# Minibinder mutations at the surface of a phage gp6-like head-tail connector protein

The surface covered by the binder lay mainly along one helix of a phage gp6-like head-tail connector protein from Bacillales. It mixed nonpolar and aromatic side chains with lysines and arginines, and extended onto a neighboring helix and a trailing loop.

Target sequence: MNSDIITDELLEEFKDRMKISHSAEDESLKKLLFESYEELQDMCGEFSLETSVTGKGLVMERSRYVYNDATEFFEANFKTALMRLGFKNYLATRGISDGGEEV

Starting binder, 86 residues: MDEIERIFFRLMRIMGKAIKDFKNKYERHKESGEYFEGIEDYEEILYYFGLMMKDEYFRSKLSEEDREEMERLYNELKELLEEARQ

Structure prediction before any mutation:
Amino acid sequence: MNSDIITDELLEEFKDRMKISHSAEDESLKKLLFESYEELQDMCGEFSLETSVTGKGLVMERSRYVYNDATEFFEANFKTALMRLGFKNYLATRGISDGGEEV
Amino acid sequence: MDEIERIFFRLMRIMGKAIKDFKNKYERHKESGEYFEGIEDYEEILYYFGLMMKDEYFRSKLSEEDREEMERLYNELKELLEEARQ
Repeated sequence: MNSDIITDELLEEFKDRMKISHSAEDESLKKLLFESYEELQDMCGEFSLETSVTGKGLVMERSRYVYNDATEFFEANFKTALMRLGFKNYLATRGISDGGEEV
Repeated sequence: MDEIERIFFRLMRIMGKAIKDFKNKYERHKESGEYFEGIEDYEEILYYFGLMMKDEYFRSKLSEEDREEMERLYNELKELLEEARQ
């Protein structure tokens, strides 16, 4: 499950952002990224890590906050991004956009 | 509970917190004279929130009380943004 959704490519991208150059924490980092993905989908609706640039970015940012023992500050610092993702995910399910007409 | 209702309730909760933080941030920026950093994010949120709020399917999933709270939050953010843009 975790290994299928959290690819090695995503893990390495996250490690690059965190400036982590070793592999000692790889399994725990994958678990962290997966937990962030599940939490964000519960909060904002389902999205694909392959296609949602905003969703992927938020997964990595939540993971960074958790890694640094700052979890309680993530939501406050990313409220507008979380709302944007949630509203856009809903509108996409309804086919509502500048060009949307019917579901 | 319907999945759409769950997403709405989570978004309403975050929106309420965001409006409170907007008010605090705006008051501080008024006092300091600094530009309100990030106001464009709230403007984008207002736009998307407005599209969701006008969706009759979405509205049909909400109680009268929840629709009223949603409209109150929308109008509150709209008024705050209008004031801050001056």

The binder's first two helices lay against this surface, joined by a loop and the start of its third helix. Each mutant carried one binder mutation and was compared with the reference, the best design up to that point. All structures were predictions, and every binding outcome was inferred from them without measurement.

## Around the target's Tyr90 and Arg94

D55M replaced a loop aspartate that hydrogen-bonded to the target's Tyr90, formed a salt bridge with Arg94 and touched Ile96. Computed binding fell sharply, and the mutant could not be placed reliably on the target. Methionine has no charge and is a poor hydrogen-bonding partner, so it probably could not replace either polar interaction.

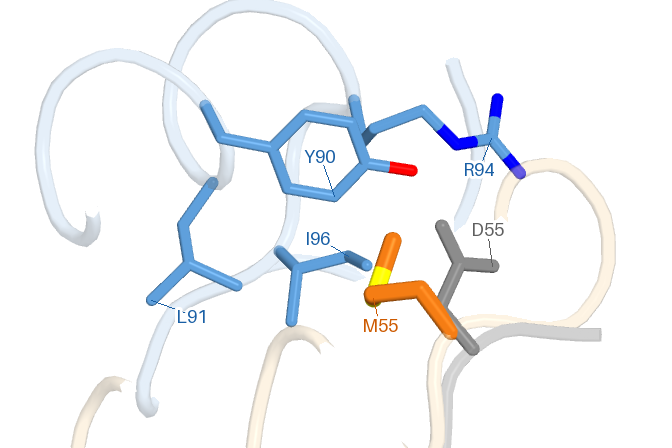
D55M laid onto the reference pose, with the old side chain gray, the new one orange and the target's Tyr90, Leu91, Arg94 and Ile96 blue. These views use one predicted model apiece and draw its polar contacts as dashes; the text counts only contacts that most of the models share.

In helix 3, Y57E exchanged a tyrosine that rested against the target's Arg94. The mutant ranked worse. Glutamate still touched the arginine but formed no salt bridge, although binder Tyr48 gained contacts with the target's Arg84 and Asp98. A broad ring may have suited Arg94 better than an opposite charge that failed to pair.

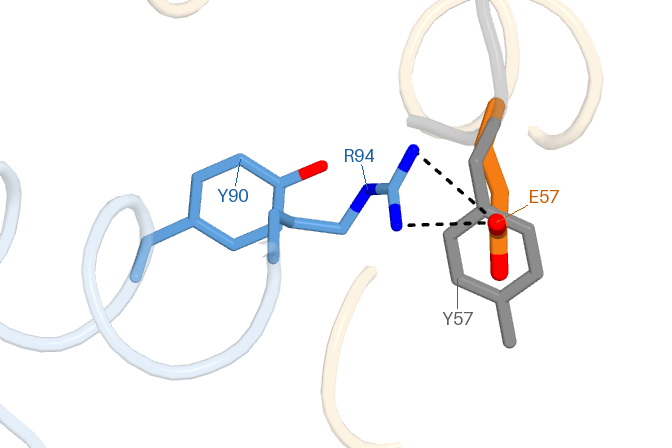
Y57E beside the target's Tyr90 and Arg94.

M52I altered a helix 2 methionine that touched the target's Phe87 and Tyr90. It was predicted to be highly damaging, and no dependable complex emerged. Both residues are hydrophobic, but isoleucine is shorter and branches next to the backbone, so it may have lacked the reach and flexibility to fit against both rings.

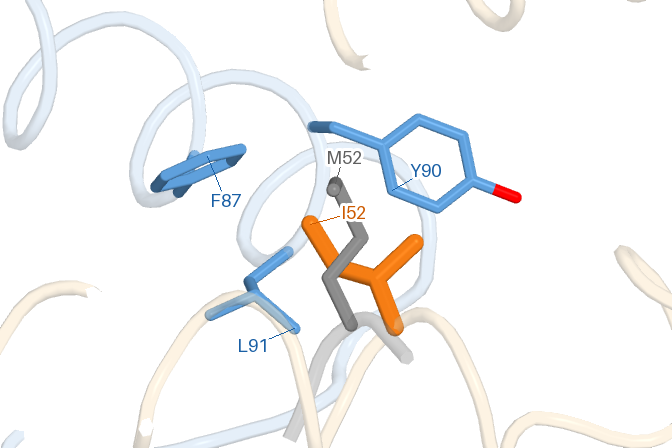
M52I with the target's Phe87, Tyr90 and Leu91.

F58V shortened a helix 3 side chain that lay against the target's Tyr90. This mutant underperformed in silico. Valine kept the contact, but the binder shifted: its Ile4 and Ile7 gained contacts, while its Leu11 left the target's Phe87 and its Ile14 and Met15 left Met83. Valine was perhaps too short to meet Tyr90 without displacing helix 1.

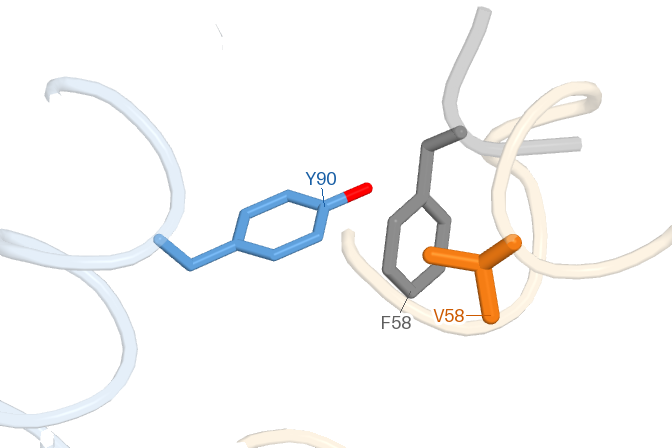
F58V next to the target's Tyr90.

## Where the binder's first two helices meet the target

I45A trimmed a helix 2 isoleucine that spanned the target's Thr80, Met83 and Phe87. The mutation was expected to hurt binding. Alanine reached only Met83, probably leaving nonpolar surface poorly covered.

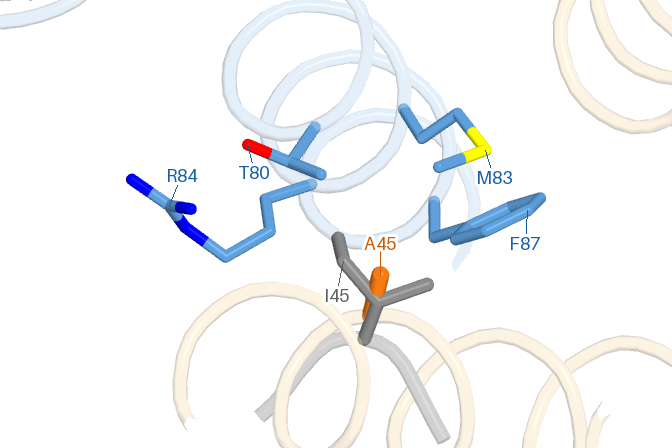
I45A facing the target's Thr80, Met83, Arg84 and Phe87.

I7L changed a helix 1 isoleucine that had no consistent contact with the target. Computed binding went up. Leucine reached the target's Cys44 and Tyr90, while binder Asp55 settled against Tyr90 and Arg94, and the backbone of binder Phe58 gained a hydrogen bond to Tyr90. Moving the branch one carbon outward apparently put the same nonpolar bulk where the target could use it. This mutant became the reference.

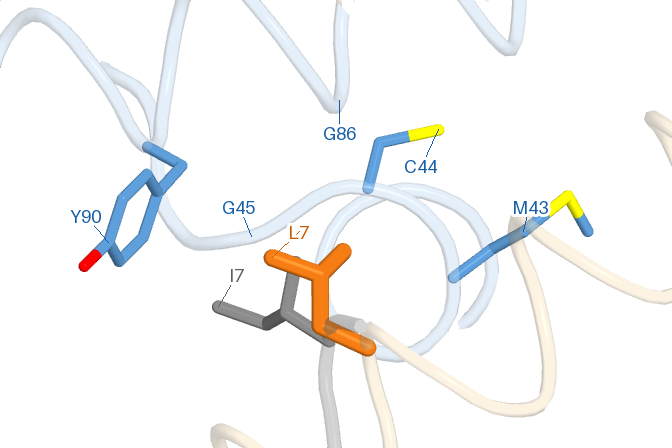
I7L near the target's Met43, Cys44, Gly45 and Tyr90.

D55Y returned to the loop aspartate, which still held its hydrogen bond to the target's Tyr90 and its salt bridge with Arg94. The mutant ranked far worse, and its placement was uncertain. Tyrosine can hydrogen-bond, but it is bulky and neutral. Together with the methionine result, this suggested a need for a compact, negatively charged group.

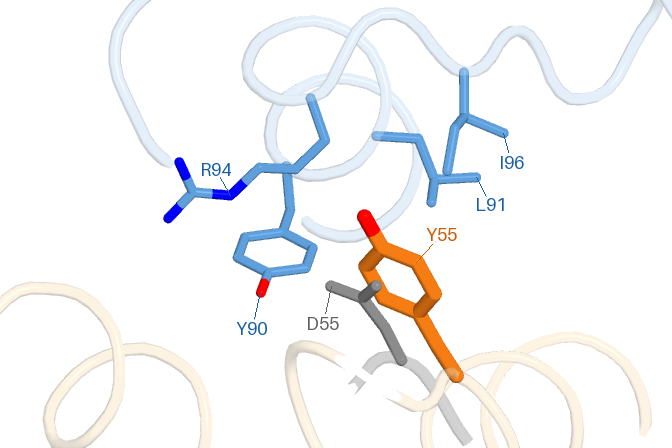
D55Y among the target's Tyr90, Leu91, Arg94 and Ile96.

F49I removed a helix 2 ring that touched the target's Phe87. Predicted binding dropped steeply, with no convincing arrangement of the two proteins. A smaller, branched side chain probably could not reproduce the ring-to-ring contact, and it may also have supported the binder's own helices less well.

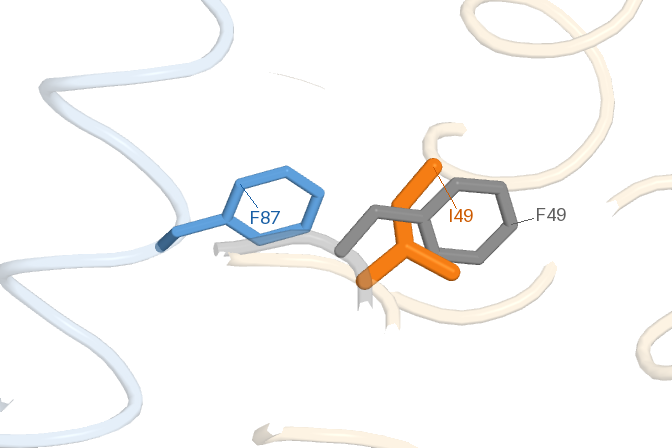
F49I opposite the target's Phe87.

L11F enlarged a helix 1 leucine seated against the target's Met83, Gly86 and Phe87. The mutant underperformed badly in silico. Phenylalanine touched the same residues, and helix 2 gained some contacts, but binder Met15 lost Met83 and Phe87, and binder Arg10 no longer lay against the target's Asp42. Glycine leaves a shallow hollow on a helix, and the ring may have overfilled it, lifting its neighbors away.

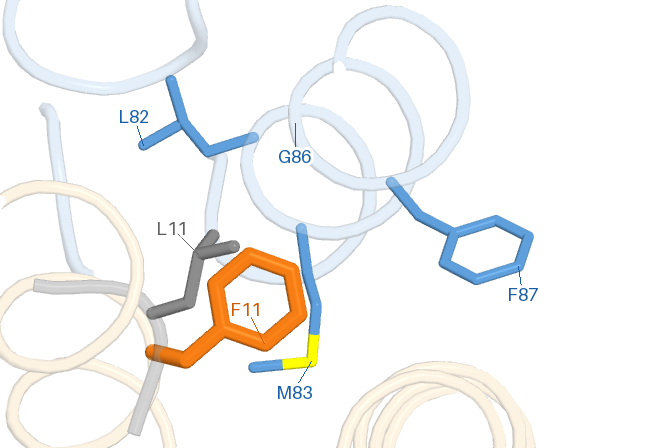
L11F over the target's Leu82, Met83, Gly86 and Phe87.

Y48R replaced a helix 2 tyrosine that covered the target's Phe87, Lys88 and Leu91. It was predicted to be severely damaging, and the binder's position could no longer be trusted. Arginine gave up an aromatic face and would have brought positive charge near Lys88, either of which could account for the result.

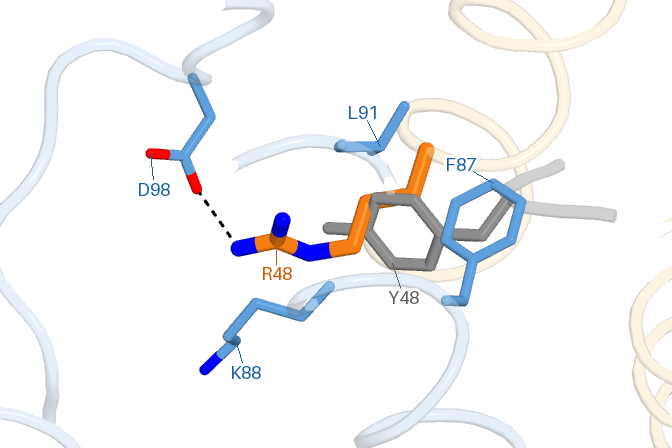
Y48R with the target's Phe87, Lys88, Leu91 and Asp98.

## The polar rim and the adjoining nonpolar face

D21L changed a helix 1 aspartate lying against the target's Lys79. The mutant ranked worse. Leucine made no lasting target contact, and binder Lys17 lost its salt bridge with the target's Glu75, although binder Met12 gained Phe87. This charged edge seemed to offer little to a nonpolar side chain.

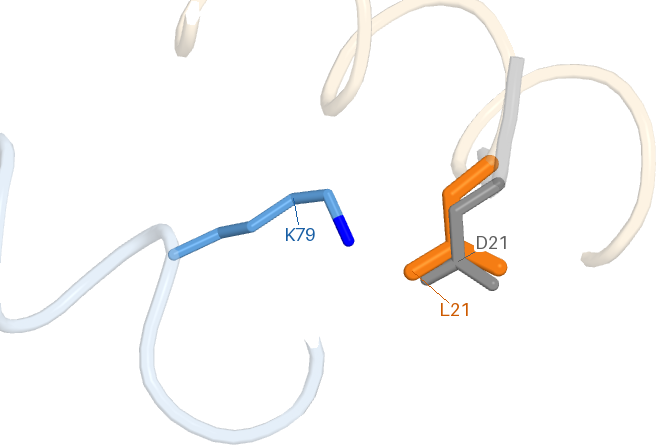
D21L beside the target's Lys79.

One turn earlier, K17R exchanged the lysine that paired with the target's Glu75. The mutation was predicted to be tolerated, with essentially no change in rank, and the reference stayed. Arginine kept the salt bridge, suggesting that either long, positive side chain could serve.

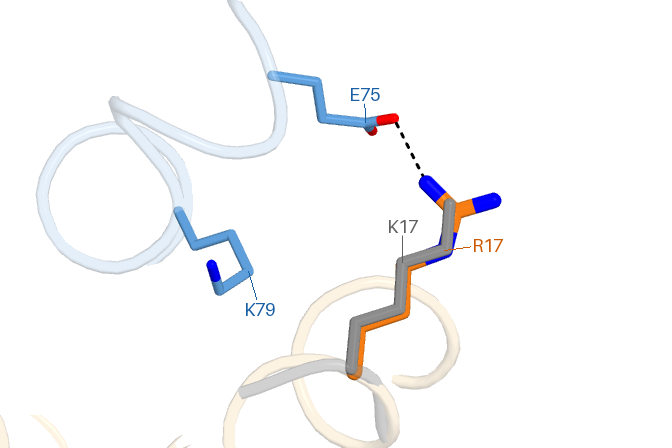
K17R near the target's Glu75 and Lys79.

L7A cut back the helix 1 leucine that touched the target's Cys44 and Tyr90. Computed binding went down a long way, and no reliable complex was found. Alanine presumably could not reach either partner. The comparison of alanine, isoleucine and leucine pointed to a need for both bulk and a particular shape.

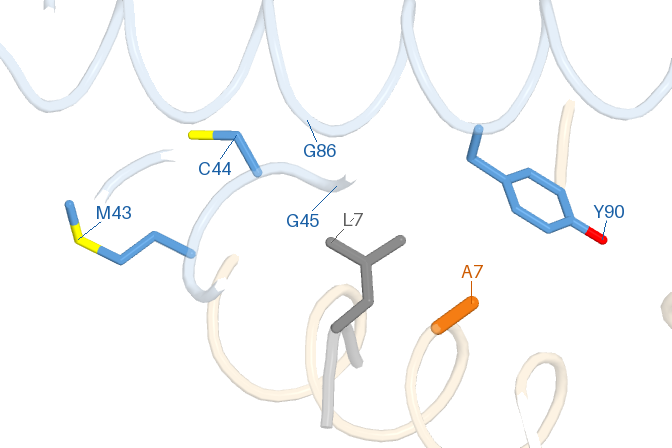
L7A facing the target's Met43, Cys44, Gly45 and Tyr90.

F49V again replaced the binder ring that met the target's Phe87. The mutant ranked far below the reference, and its binding mode was unresolved. Valine, like isoleucine, branches close to the backbone and has no flat face. The two results suggested that hydrophobicity alone was insufficient here.

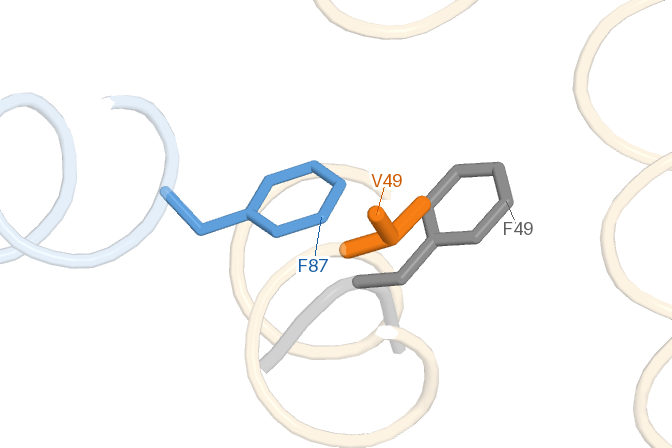
F49V laid onto the reference pose, with the target's Phe87.

D41E lengthened a helix 2 aspartate that touched the target's Thr80 and formed a salt bridge with Arg84. Computed binding hardly moved, so aspartate was retained. Glutamate preserved both interactions and added a hydrogen bond to Thr80. Binder Tyr47 also bonded to the backbone of the target's Asp98, but binder Ile45 lost Phe87, so gains and losses may have canceled.

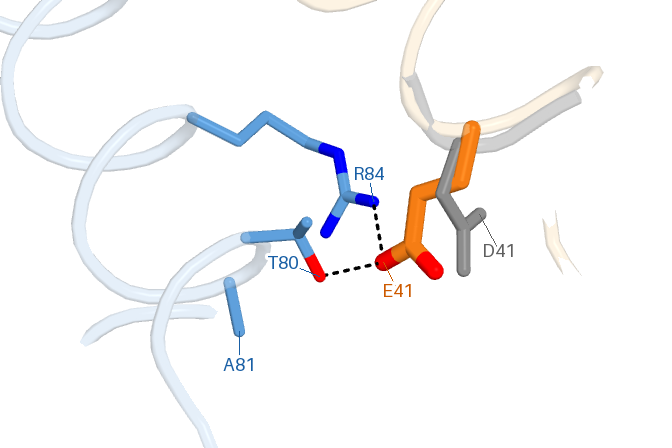
D41E with the target's Thr80, Ala81 and Arg84.

F58L changed the helix 3 phenylalanine that met the target's Tyr90 through both its ring and a backbone hydrogen bond. The mutant outperformed the reference in silico. Leucine stayed against Tyr90 without the hydrogen bond, and binder Ile45 lost the target's Arg84. However, binder Ile4 gained Thr93 and Arg94, and binder Leu7 gained Gly45. Leucine may have let helix 1 settle closer while retaining the reach that valine lacked. The new reference was I7L/F58L.

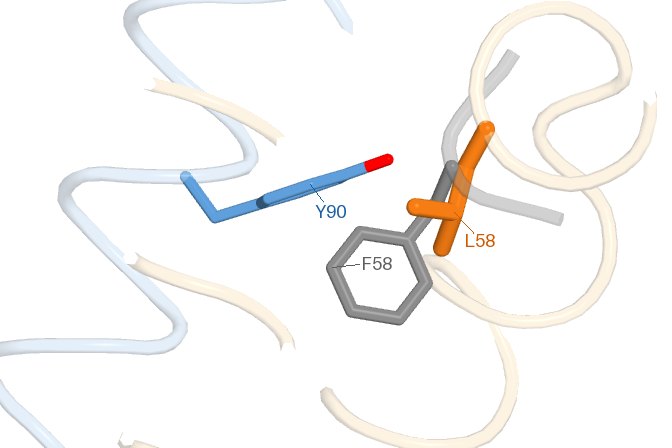
F58L against the target's Tyr90.

## Beside the target's Asp42

R6K replaced a helix 1 arginine that formed a salt bridge with the target's Asp42. The mutant ranked about level with the reference and was not carried forward. Lysine had no persistent target contact, so that salt bridge appeared dispensable.

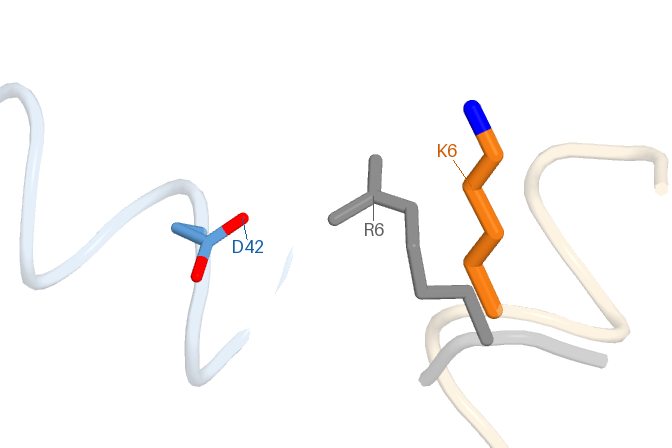
R6K near the target's Asp42.

R6V put valine in place of the same Asp42-paired arginine. This mutation was expected to hurt binding. Valine also made no stable contact, but after the lysine result, the missing bridge alone was an unlikely explanation. Binder Glu3 came close to the target's like-charged Glu46, and the binder's Leu11, Ile14 and Ile45 lost Met83, Lys79 and Thr80, respectively. Loss of positive charge near these acids, or valine's weak preference for helices, may have contributed.

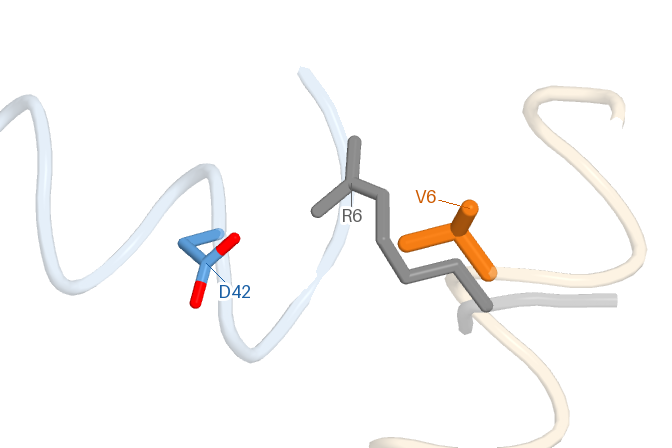
R6V with the target's Asp42.

R10Q changed a helix 1 arginine that touched the target's Asp42 and Met43 and formed a salt bridge with the former. It was predicted to be advantageous and was adopted. Glutamine kept only the Met43 contact, so the contacts did not readily explain the gain. With binder Arg6 also able to engage Asp42, a second arginine may have been redundant.

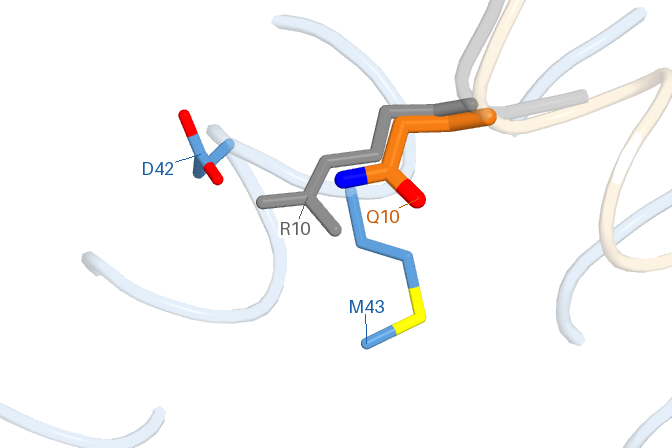
R10Q beside the target's Asp42 and Met43.

## The assembled interface

The best design overall was I7L/R10Q/F58L. It ranked far better than the starting binder, and its interface was predicted with confidence.

Final sequence: MDEIERLFFQLMRIMGKAIKDFKNKYERHKESGEYFEGIEDYEEILYYFGLMMKDEYLRSKLSEEDREEMERLYNELKELLEEARQ

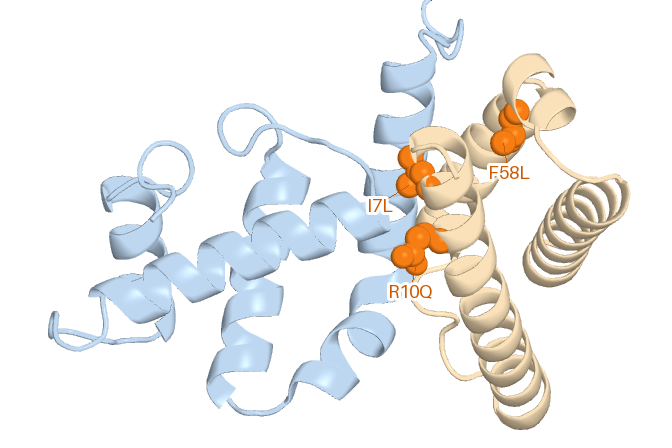
The final complex, with the target pale blue, the binder pale orange and the side chains that differ from the start shown as orange spheres.

The predictions favored closely fitted hydrophobic side chains along the target's Met83, Gly86, Phe87 and Tyr90. On binder helix 1, leucine was preferred at position 7, toward Cys44 and Tyr90, and at position 11, over Gly86. Helix 2 did best with isoleucine at 45, aromatic rings at 48 and 49, and flexible methionine at 52, all touching Phe87. On helix 3, tyrosine at 57 suited Arg94, and the medium-sized leucine at 58 suited Tyr90.

Among the polar positions, the predictions depended most on binder Asp55, which joined the target's Tyr90 and Arg94. They also favored aspartate at 21, facing Lys79. Elsewhere they allowed either acid at 41, facing Arg84, and either lysine or arginine at 6 and 17, while preferring neutral glutamine at 10.

The models disfavored trimming positions 7 and 45 to alanine, crowding position 11 with a ring, and placing side chains that branch next to the backbone at 6, 7, 49, 52 or 58. They also disfavored replacing the tyrosines at 48 and 57 with the charged residues tried, or the aspartates at 21 and 55 with bulkier neutral ones. Across these mutants, a well-fitting shape was more often associated with better predicted binding than an extra polar bond was.